# Designing a nanobody against a Flavobacterium DUF2805 protein

The target, a DUF2805 domain-containing protein from Flavobacterium: MRKSKRPEISSAQTARVKKLALEERNPFEAIKKEFGFSEQEIIEIMKTLLKPDPFEVWRKKAVAAKPKPKAPKIDDFDEDLDGKYYIKNKF

The starting nanobody: QVQLVESGGGLVQAGGSLRLSCAASGSIARYDVLGWYRQAPGKQRELVAAIIKAGVLIYADSVKGRFTLSRDNAKNTVYLQMNSLKPEDTAVYYCNVDGYRQYWGQGTQVTVSS

Predicted structure:
Amino acid sequence: MRKSKRPEISSAQTARVKKLALEERNPFEAIKKEFGFSEQEIIEIMKTLLKPDPFEVWRKKAVAAKPKPKAPKIDDFDEDLDGKYYIKNKF
Amino acid sequence: QVQLVESGGGLVQAGGSLRLSCAASGSIARYDVLGWYRQAPGKQRELVAAIIKAGVLIYADSVKGRFTLSRDNAKNTVYLQMNSLKPEDTAVYYCNVDGYRQYWGQGTQVTVSS
């Protein structure tokens, strides 16, 4: 259960939320880490900070940037050692 | 659809108080954002105060400490208590709800004389 601890946020806090939302690669994660807001709360706050069209652009980008499941791994000894150099020469 | 009707505007001297009401024709509990915006002549509409569904309040810096937003979900009404009014608060005040779609009231004039 999430504790209610922010009945009001300041203009400085909303400016910080907006900055994280627009600049971070993973905005939901970054804002949750700093403020404890859920994804839905962040979306609602951003509706007050952006006009409708920029908001939709931002929301789609932010949702798309959420962490994705990892692709299936190839065997560790090949993947861990593989750049463009052949690993078999490395002992 | 929801209809929003603002009331409580008027002429008041600087330092005075007004209470704006926004009566909705339907439930306001389901909207993501409920709020008040204002527009002075020749200026862009700006946020005054909002409450998001989770209950977090947001105020413009220019009104914080002077204005108080509240709501009564049972009456489907949003309020804006405006204290210590200044001439720069003169504007048309609009009620807004935002969810799947935005809905706006017709606006109520607030005029603060010096």
């Amino acid at each position: 259960m999430r504790k209610s601890k922010r009945p009001e946020i300041s203009s400085a806090q909303t400016a910080r939320v907006k900055k994280l939302a627009l600049e971070e690669r993973n905005p939901f994660e970054a804002i949750k880490k700093e403020f404890g807001f859920s994804e839905q709360e962040i979306i609602e706050i951003m509706k007050t900070l952006l006009k409708p069209d920029p908001f939709e652009v931002w929301r789609k980008k932010a949702v798309a940037a959420k962490p994705k499941p990892k692709a299936p791994k190839i065997d560790d000894f090949d993947e861990d050692l593989d750049g463009k150099y052949y690993i078999k020469n490395k002992f | 659809q929801v209809q929003l009707v603002e009331s409580g505007g008027g002429l008041v001297q600087a330092g005075g108080s007004l209470r704006l009401s926004c009566a909705a024709s339907g439930s306001i509990a389901r909207y993501d954002v409920l709020g008040w915006y204002r527009q002075a002549p020749g200026k862009q509409r700006e946020l005054v105060a909002a409450i998001i569904k989770a209950g977090v309040l947001i105020y413009a810096d220019s009104v914080k400490g002077r204005f108080t937003l509240s709501r009564d979900n049972a009456k489907n009404t949003v309020y804006l208590q405006m204290n210590s009014l200044k001439p720069e608060d003169t504007a048309v005040y609009y009620c807004n709800v935002d969810g799947y779609r935005q809905y706006w009231g017709q606006g109520t004039q607030v005029t603060v004389s010096s």

The target site includes an extended stretch from R6 to S10, helical residues S11 to T14, and a largely helical region from F37 to F55 that mixes charged and hydrophobic side chains. Numbering runs sequentially along each chain, with no antibody scheme.

All structures and binding effects here are model predictions, and experiments might show otherwise. Each step makes replacements in the nanobody and is compared with the baseline, the leading design at that point.

## The CDR3 and CDR2 loops

Step 1. What do G99W and Q102I do in CDR3? The model cannot place the starting nanobody reliably, so neither original residue has known contacts.

Result: The pair is predicted to bind worse. Placement stays uncertain, leaving no contacts to explain why.

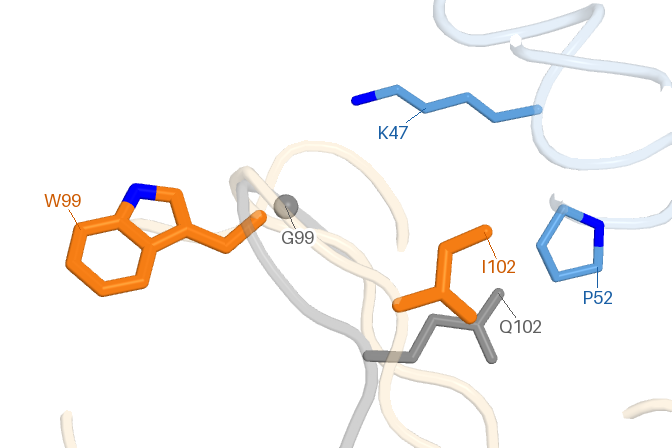
G99W and Q102I with target K47 and P52, with old side chains gray, new ones orange and target residues blue. Here and below, any dashes link polar atoms that lie close in one sampled model; the discussion ignores those that don't recur across predictions.

Step 2. How does G99Y fare alone at the same CDR3 glycine?

Result: It is predicted to be deleterious, again without a dependable pose. Both aromatic residues tried here thus appear in less favored designs.

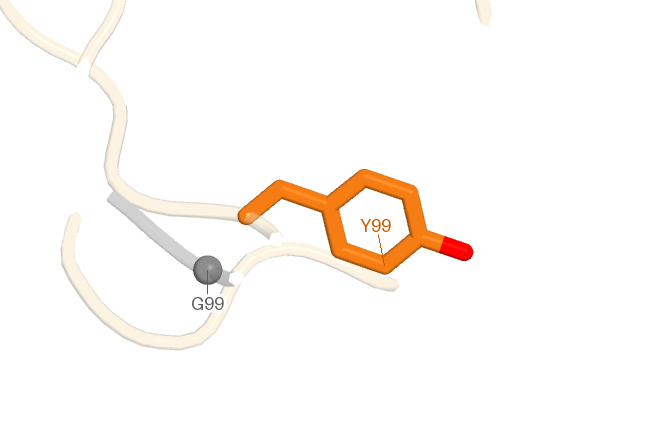
G99Y, with the old binder laid onto the new pose and no target residue near enough to draw.

Step 3. What about L57Y, which puts an aromatic ring on a CDR2 position whose partners are unknown?

Result: The replacement is predicted to be about neutral, and the pose remains unresolved. The starting design stays the baseline.

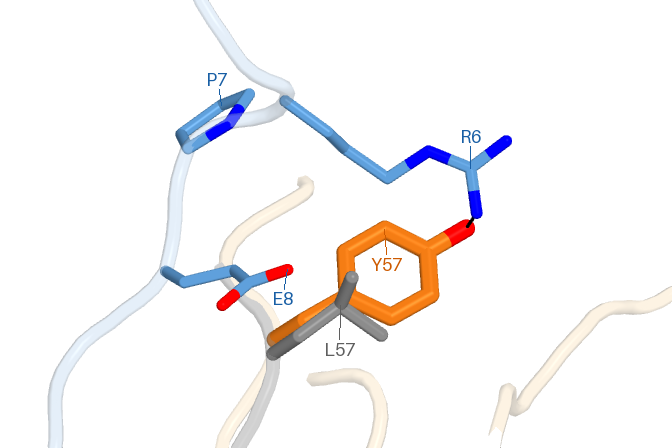
L57Y with target R6, P7 and E8.

Step 4. What happens with G99D and Y100N, two polar replacements at CDR3 positions with no assigned contacts?

Result: This design is predicted to bind better and becomes the baseline. A defined pose emerges, in which the D99 backbone hydrogen-bonds to target K47 and N100 has no consistent partner. The pair may favor a suitable loop shape, but neither replacement can be credited alone.

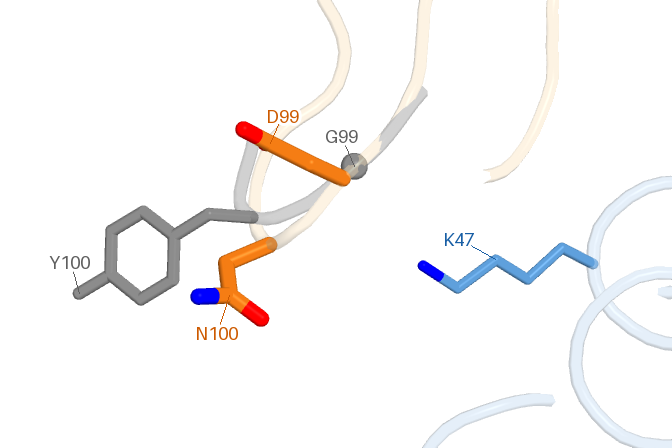
G99D and Y100N with target K47.

## Along the target helix and strand

Step 5. What follows from V33D and D99E? In CDR1, V33 rests against target K47 and T48, while D99 makes its backbone bond to that lysine.

Result: Affinity is expected to fall sharply, and the pose becomes uncertain. A charge may suit the valine's close-packed position poorly, though the longer E99 could also matter.

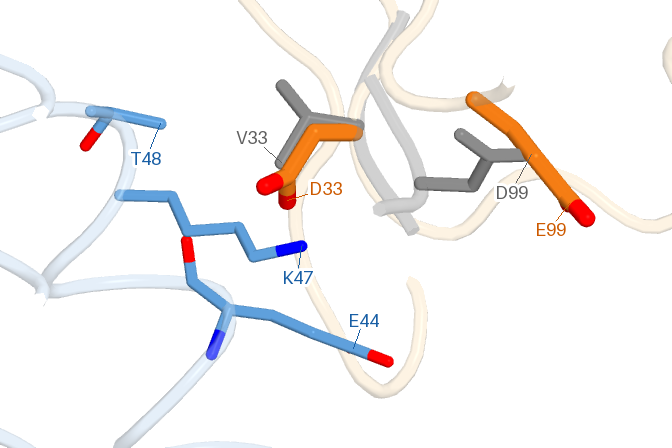
V33D and D99E laid onto the earlier pose, with target E44, K47 and T48.

Step 6. How do I52D and L57Q affect CDR2? I52 lies against target E44 and I45. L57 touches target E8 and forms backbone-to-backbone hydrogen bonds with P7 and I9.

Result: The model finds binding far less likely and offers no reliable placement. Aspartate would plausibly lose hydrophobic contact with target I45 and repel E44; the glutamine's share is unknown.

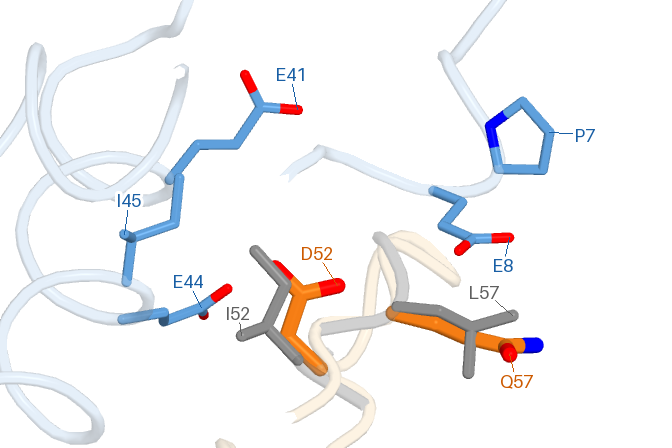
L57Q and I52D laid onto the earlier pose, with target P7, E8, E41, E44 and I45.

Step 7. What about A54K with L57S? In CDR2, A54 contacts target E41, and L57 runs along the target strand.

Result: The pair is predicted to destabilize the complex greatly, with no clear pose. Lysine would seem suited to its acidic surroundings, so losing the leucine's bulk is a possible cause, though not an isolated one.

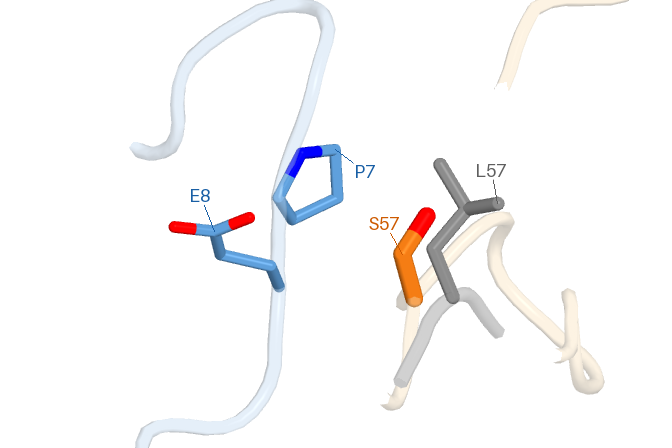
L57S with target P7 and E8.

## Charged positions around the helix

Step 8. What does D98R do? This CDR3 aspartate forms a salt bridge with target K47, and the replacement reverses its charge.

Result: It is predicted to bind far better and is carried forward. R98 hydrogen-bonds to the backbone of target K47 and L50 and lies against K47 and P52. Arginine's reach and its ability to donate hydrogen bonds to backbone carbonyls probably outweigh the lost salt bridge. Binder V33 also loses contact with target K47, as does binder I58 with target I45.

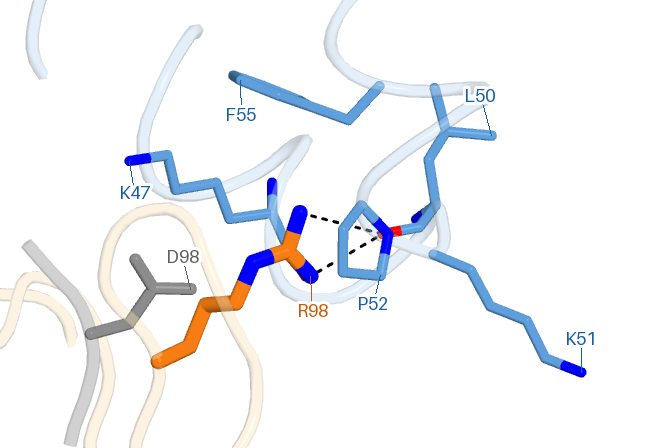
D98R with target K47, L50, K51, P52 and F55.

Step 9. What comes of A54R and Q102E? A54 touches target E41 and bonds to E44 through its backbone, while Q102 rests on target P52.

Result: The pair is predicted to be beneficial and joins the baseline. R54 keeps the backbone bond, lies along target Q40, E41 and E44, and forms a salt bridge with E44. E102 retains target P52 and adds a salt bridge with K51. Both complement local charge, which likely helps. Binder V56 also gains contact with target F37, while binder D61 loses a bond to the target S11 backbone.

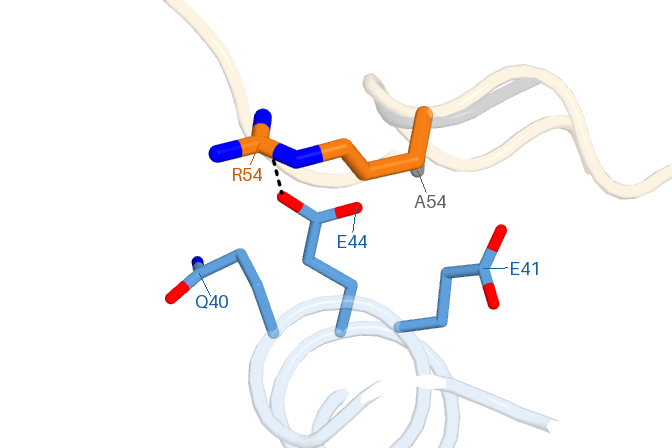
A54R with target Q40, E41 and E44.

Step 10. What if R54S and E102G shorten the residues that pair with target E44 and K51?

Result: Predicted binding is much worse. S54 touches and hydrogen-bonds to target E41, G102 has no lasting partner, and nearby contacts rearrange. Losing both salt bridges is the likely cost.

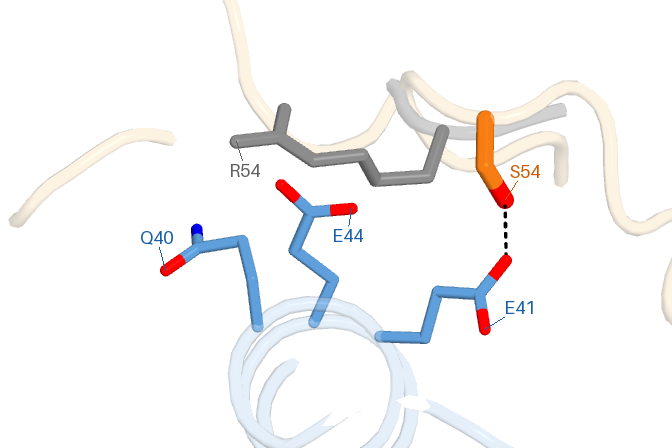
R54S with target Q40, E41 and E44.

## CDR2 and its neighbouring loops

Step 11. How do V56M and I58P fare? V56 nestles among target P7, I9, F37 and E41, and I58 sits against target I9, T14 and T48.

Result: They are expected to reduce affinity substantially. M56 trades target P7 for I45, and P58 only grazes the isoleucine's former partners. Binder K53 and D61 lose hydrogen bonds to target E44 and S10, respectively. Proline may underfill the space and distort the strand, although methionine could contribute.

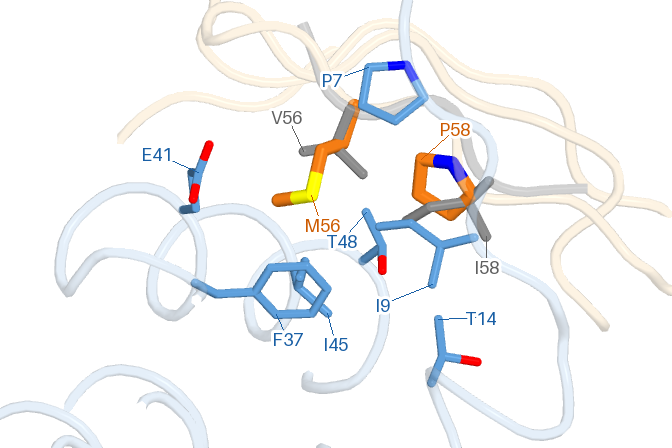
V56M and I58P with target P7, I9, T14, F37, E41, I45 and T48.

Step 12. What do I51K and R98P do? In CDR2, I51 touches target R6, while R98 bonds to the backbone of target K47 and L50.

Result: This variant is far less likely to bind, by the model, and cannot be placed with confidence. Lysine may repel target R6, and proline cannot supply arginine's hydrogen bonds.

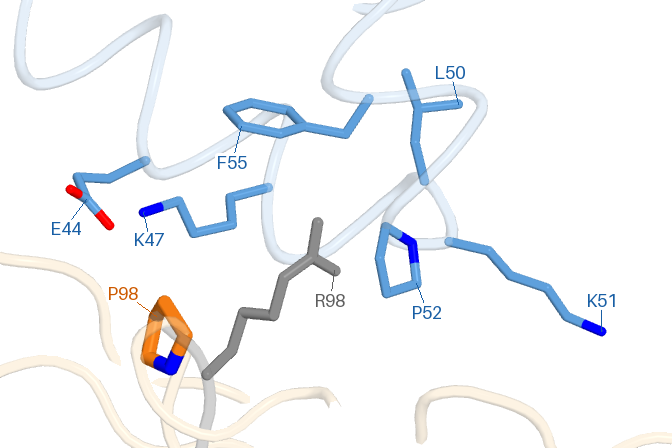
R98P with target E44, K47, L50, K51, P52 and F55.

Step 13. What does R54S do alone, replacing the arginine that spans target Q40, E41 and E44?

Result: It is predicted to bind worse. S54 again hydrogen-bonds to target E41, but the E44 salt bridge disappears and neighbouring contacts shift. This isolates a benefit of arginine over serine, and the larger drop in step 10 suggests that E102 contributes too.

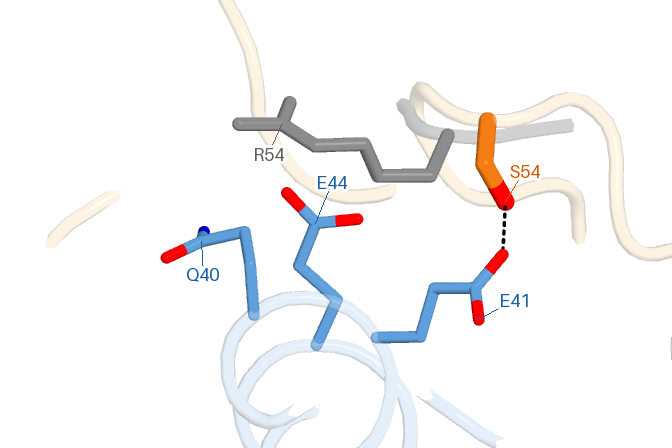
R54S with target Q40, E41 and E44.

Step 14. How about G55W and D99Q? In CDR2, G55 just brushes target R6 and P7, and D99 bonds to target K47 through its backbone.

Result: The pair is predicted to be strongly deleterious, leaving the pose undefined. Tryptophan may crowd the target or strain a turn that needs glycine; the effect of Q99 cannot be separated.

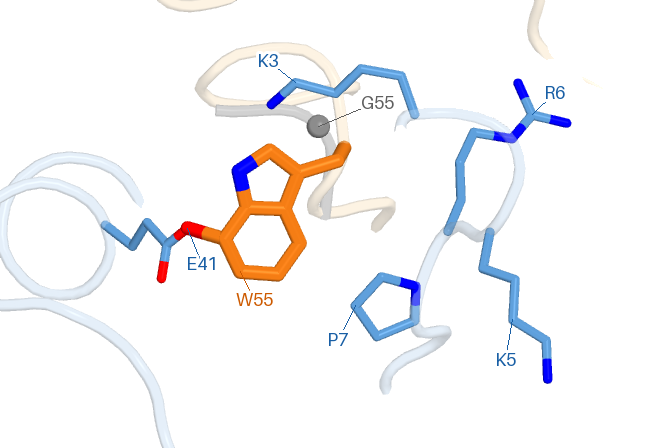
G55W with target K3, K5, R6, P7 and E41.

Step 15. What follows from Y59D and R98V? In CDR2, Y59 lies on target E8 and pairs its backbone with I9 and S11. R98 reaches the target backbone at K47 and L50.

Result: A large loss of affinity is predicted, and no dependable pose remains. Aspartate may repel target E8, while valine lacks arginine's length and donor groups.

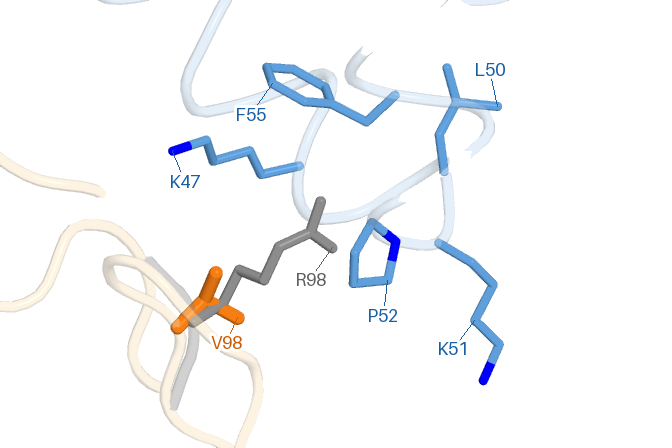
R98V laid onto the earlier pose, with target K47, L50, K51, P52 and F55.

## CDR1, CDR2 and the helix face

Step 16. What about D32Y and V56I? In CDR1, D32 forms a salt bridge with target K47 but also sits near the like-charged E44. V56 occupies the space by target I9 and F37.

Result: The model predicts much worse binding and no settled placement. Tyrosine cannot form the salt bridge, and isoleucine might overfill the valine's space.

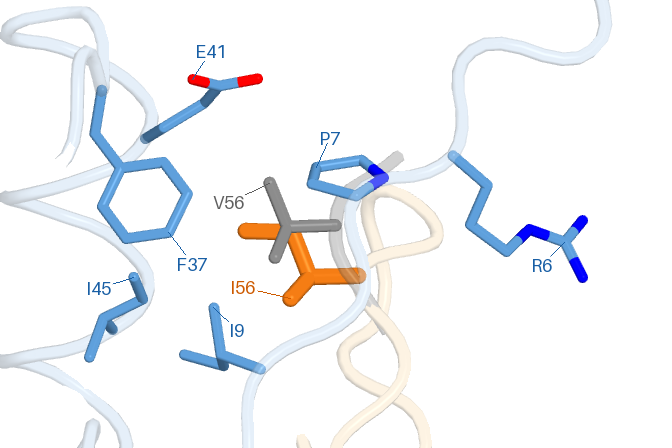
V56I with target R6, P7, I9, F37, E41 and I45.

Step 17. How do I52F and R54D behave? I52 contacts target E41, E44 and I45, and R54 pairs with that same E44.

Result: They are predicted to destabilize the complex severely. The nanobody shifts: F52 meets target R16, E34 and F35, D54 forms a salt bridge with target R16, and binder D32 loses target K47. Repulsion from the acidic patch, perhaps with added bulk at position 52, may disfavor the earlier pose.

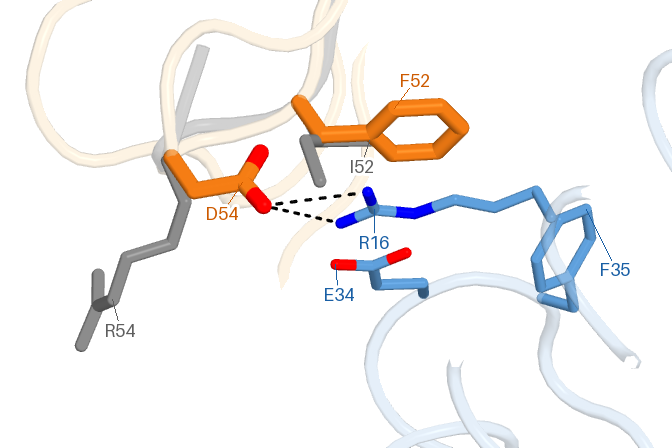
I52F and R54D, with the old binder laid onto the new pose and target R16, E34 and F35 drawn.

Step 18. What does D32R do, reversing the charge that sits between target E44 and K47?

Result: Affinity is expected to drop steeply, and placement becomes unreliable. Pairing with target K47 apparently matters more than avoiding E44, or the larger residue fits poorly. Both readings agree with step 16.

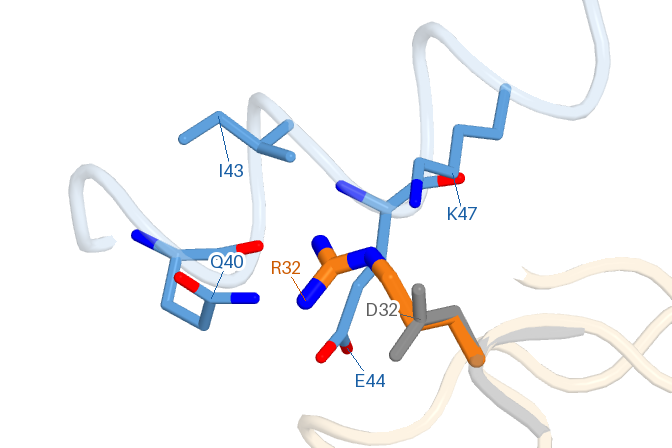
D32R laid onto the earlier pose, with target Q40, I43, E44 and K47.

## What the target wants

The best design comes from step 9 and carries A54R, D98R, G99D, Y100N and Q102E. It has a confidently modelled interface and is predicted to bind far better than the start.

Its sequence: QVQLVESGGGLVQAGGSLRLSCAASGSIARYDVLGWYRQAPGKQRELVAAIIKRGVLIYADSVKGRFTLSRDNAKNTVYLQMNSLKPEDTAVYYCNVRDNREYWGQGTQVTVSS

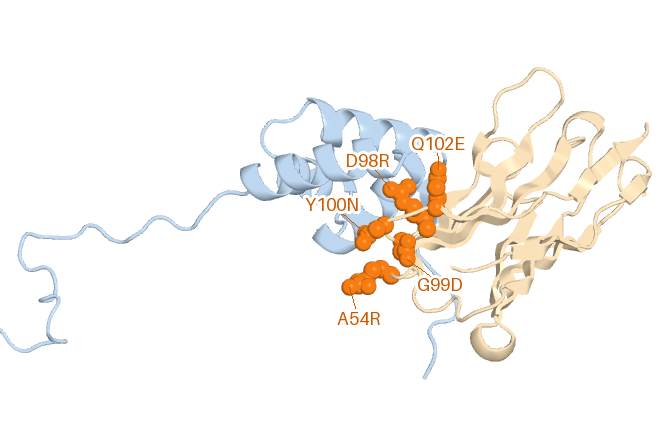
The final complex, with the target pale blue, the binder pale orange and side chains that differ from the start as orange spheres.

The predictions favor a CDR2 that pairs its backbone with target P7, I9 and S11 through binder L57 and Y59. Beside it, the aliphatic I52, V56 and I58 cover target I9, F37, I45 and T48, with binder V33 also resting on T48.

Around this core, the model favors arginine at binder position 98 for the target backbone at K47 and L50, and arginine at 54 for target E44. It also favors acidic residues at binder 32 and, less directly, 102, facing target K47 and K51. D99 and N100 are supported only as a pair.

The predictions argue against a positive charge at binder position 32 and against shortening R54. Evidence from paired replacements also cautions against losing R98, an acid at 54, charges at 33, 51, 52 or 59, small or polar residues at 57, proline at 58, and extra bulk at 55 or 56.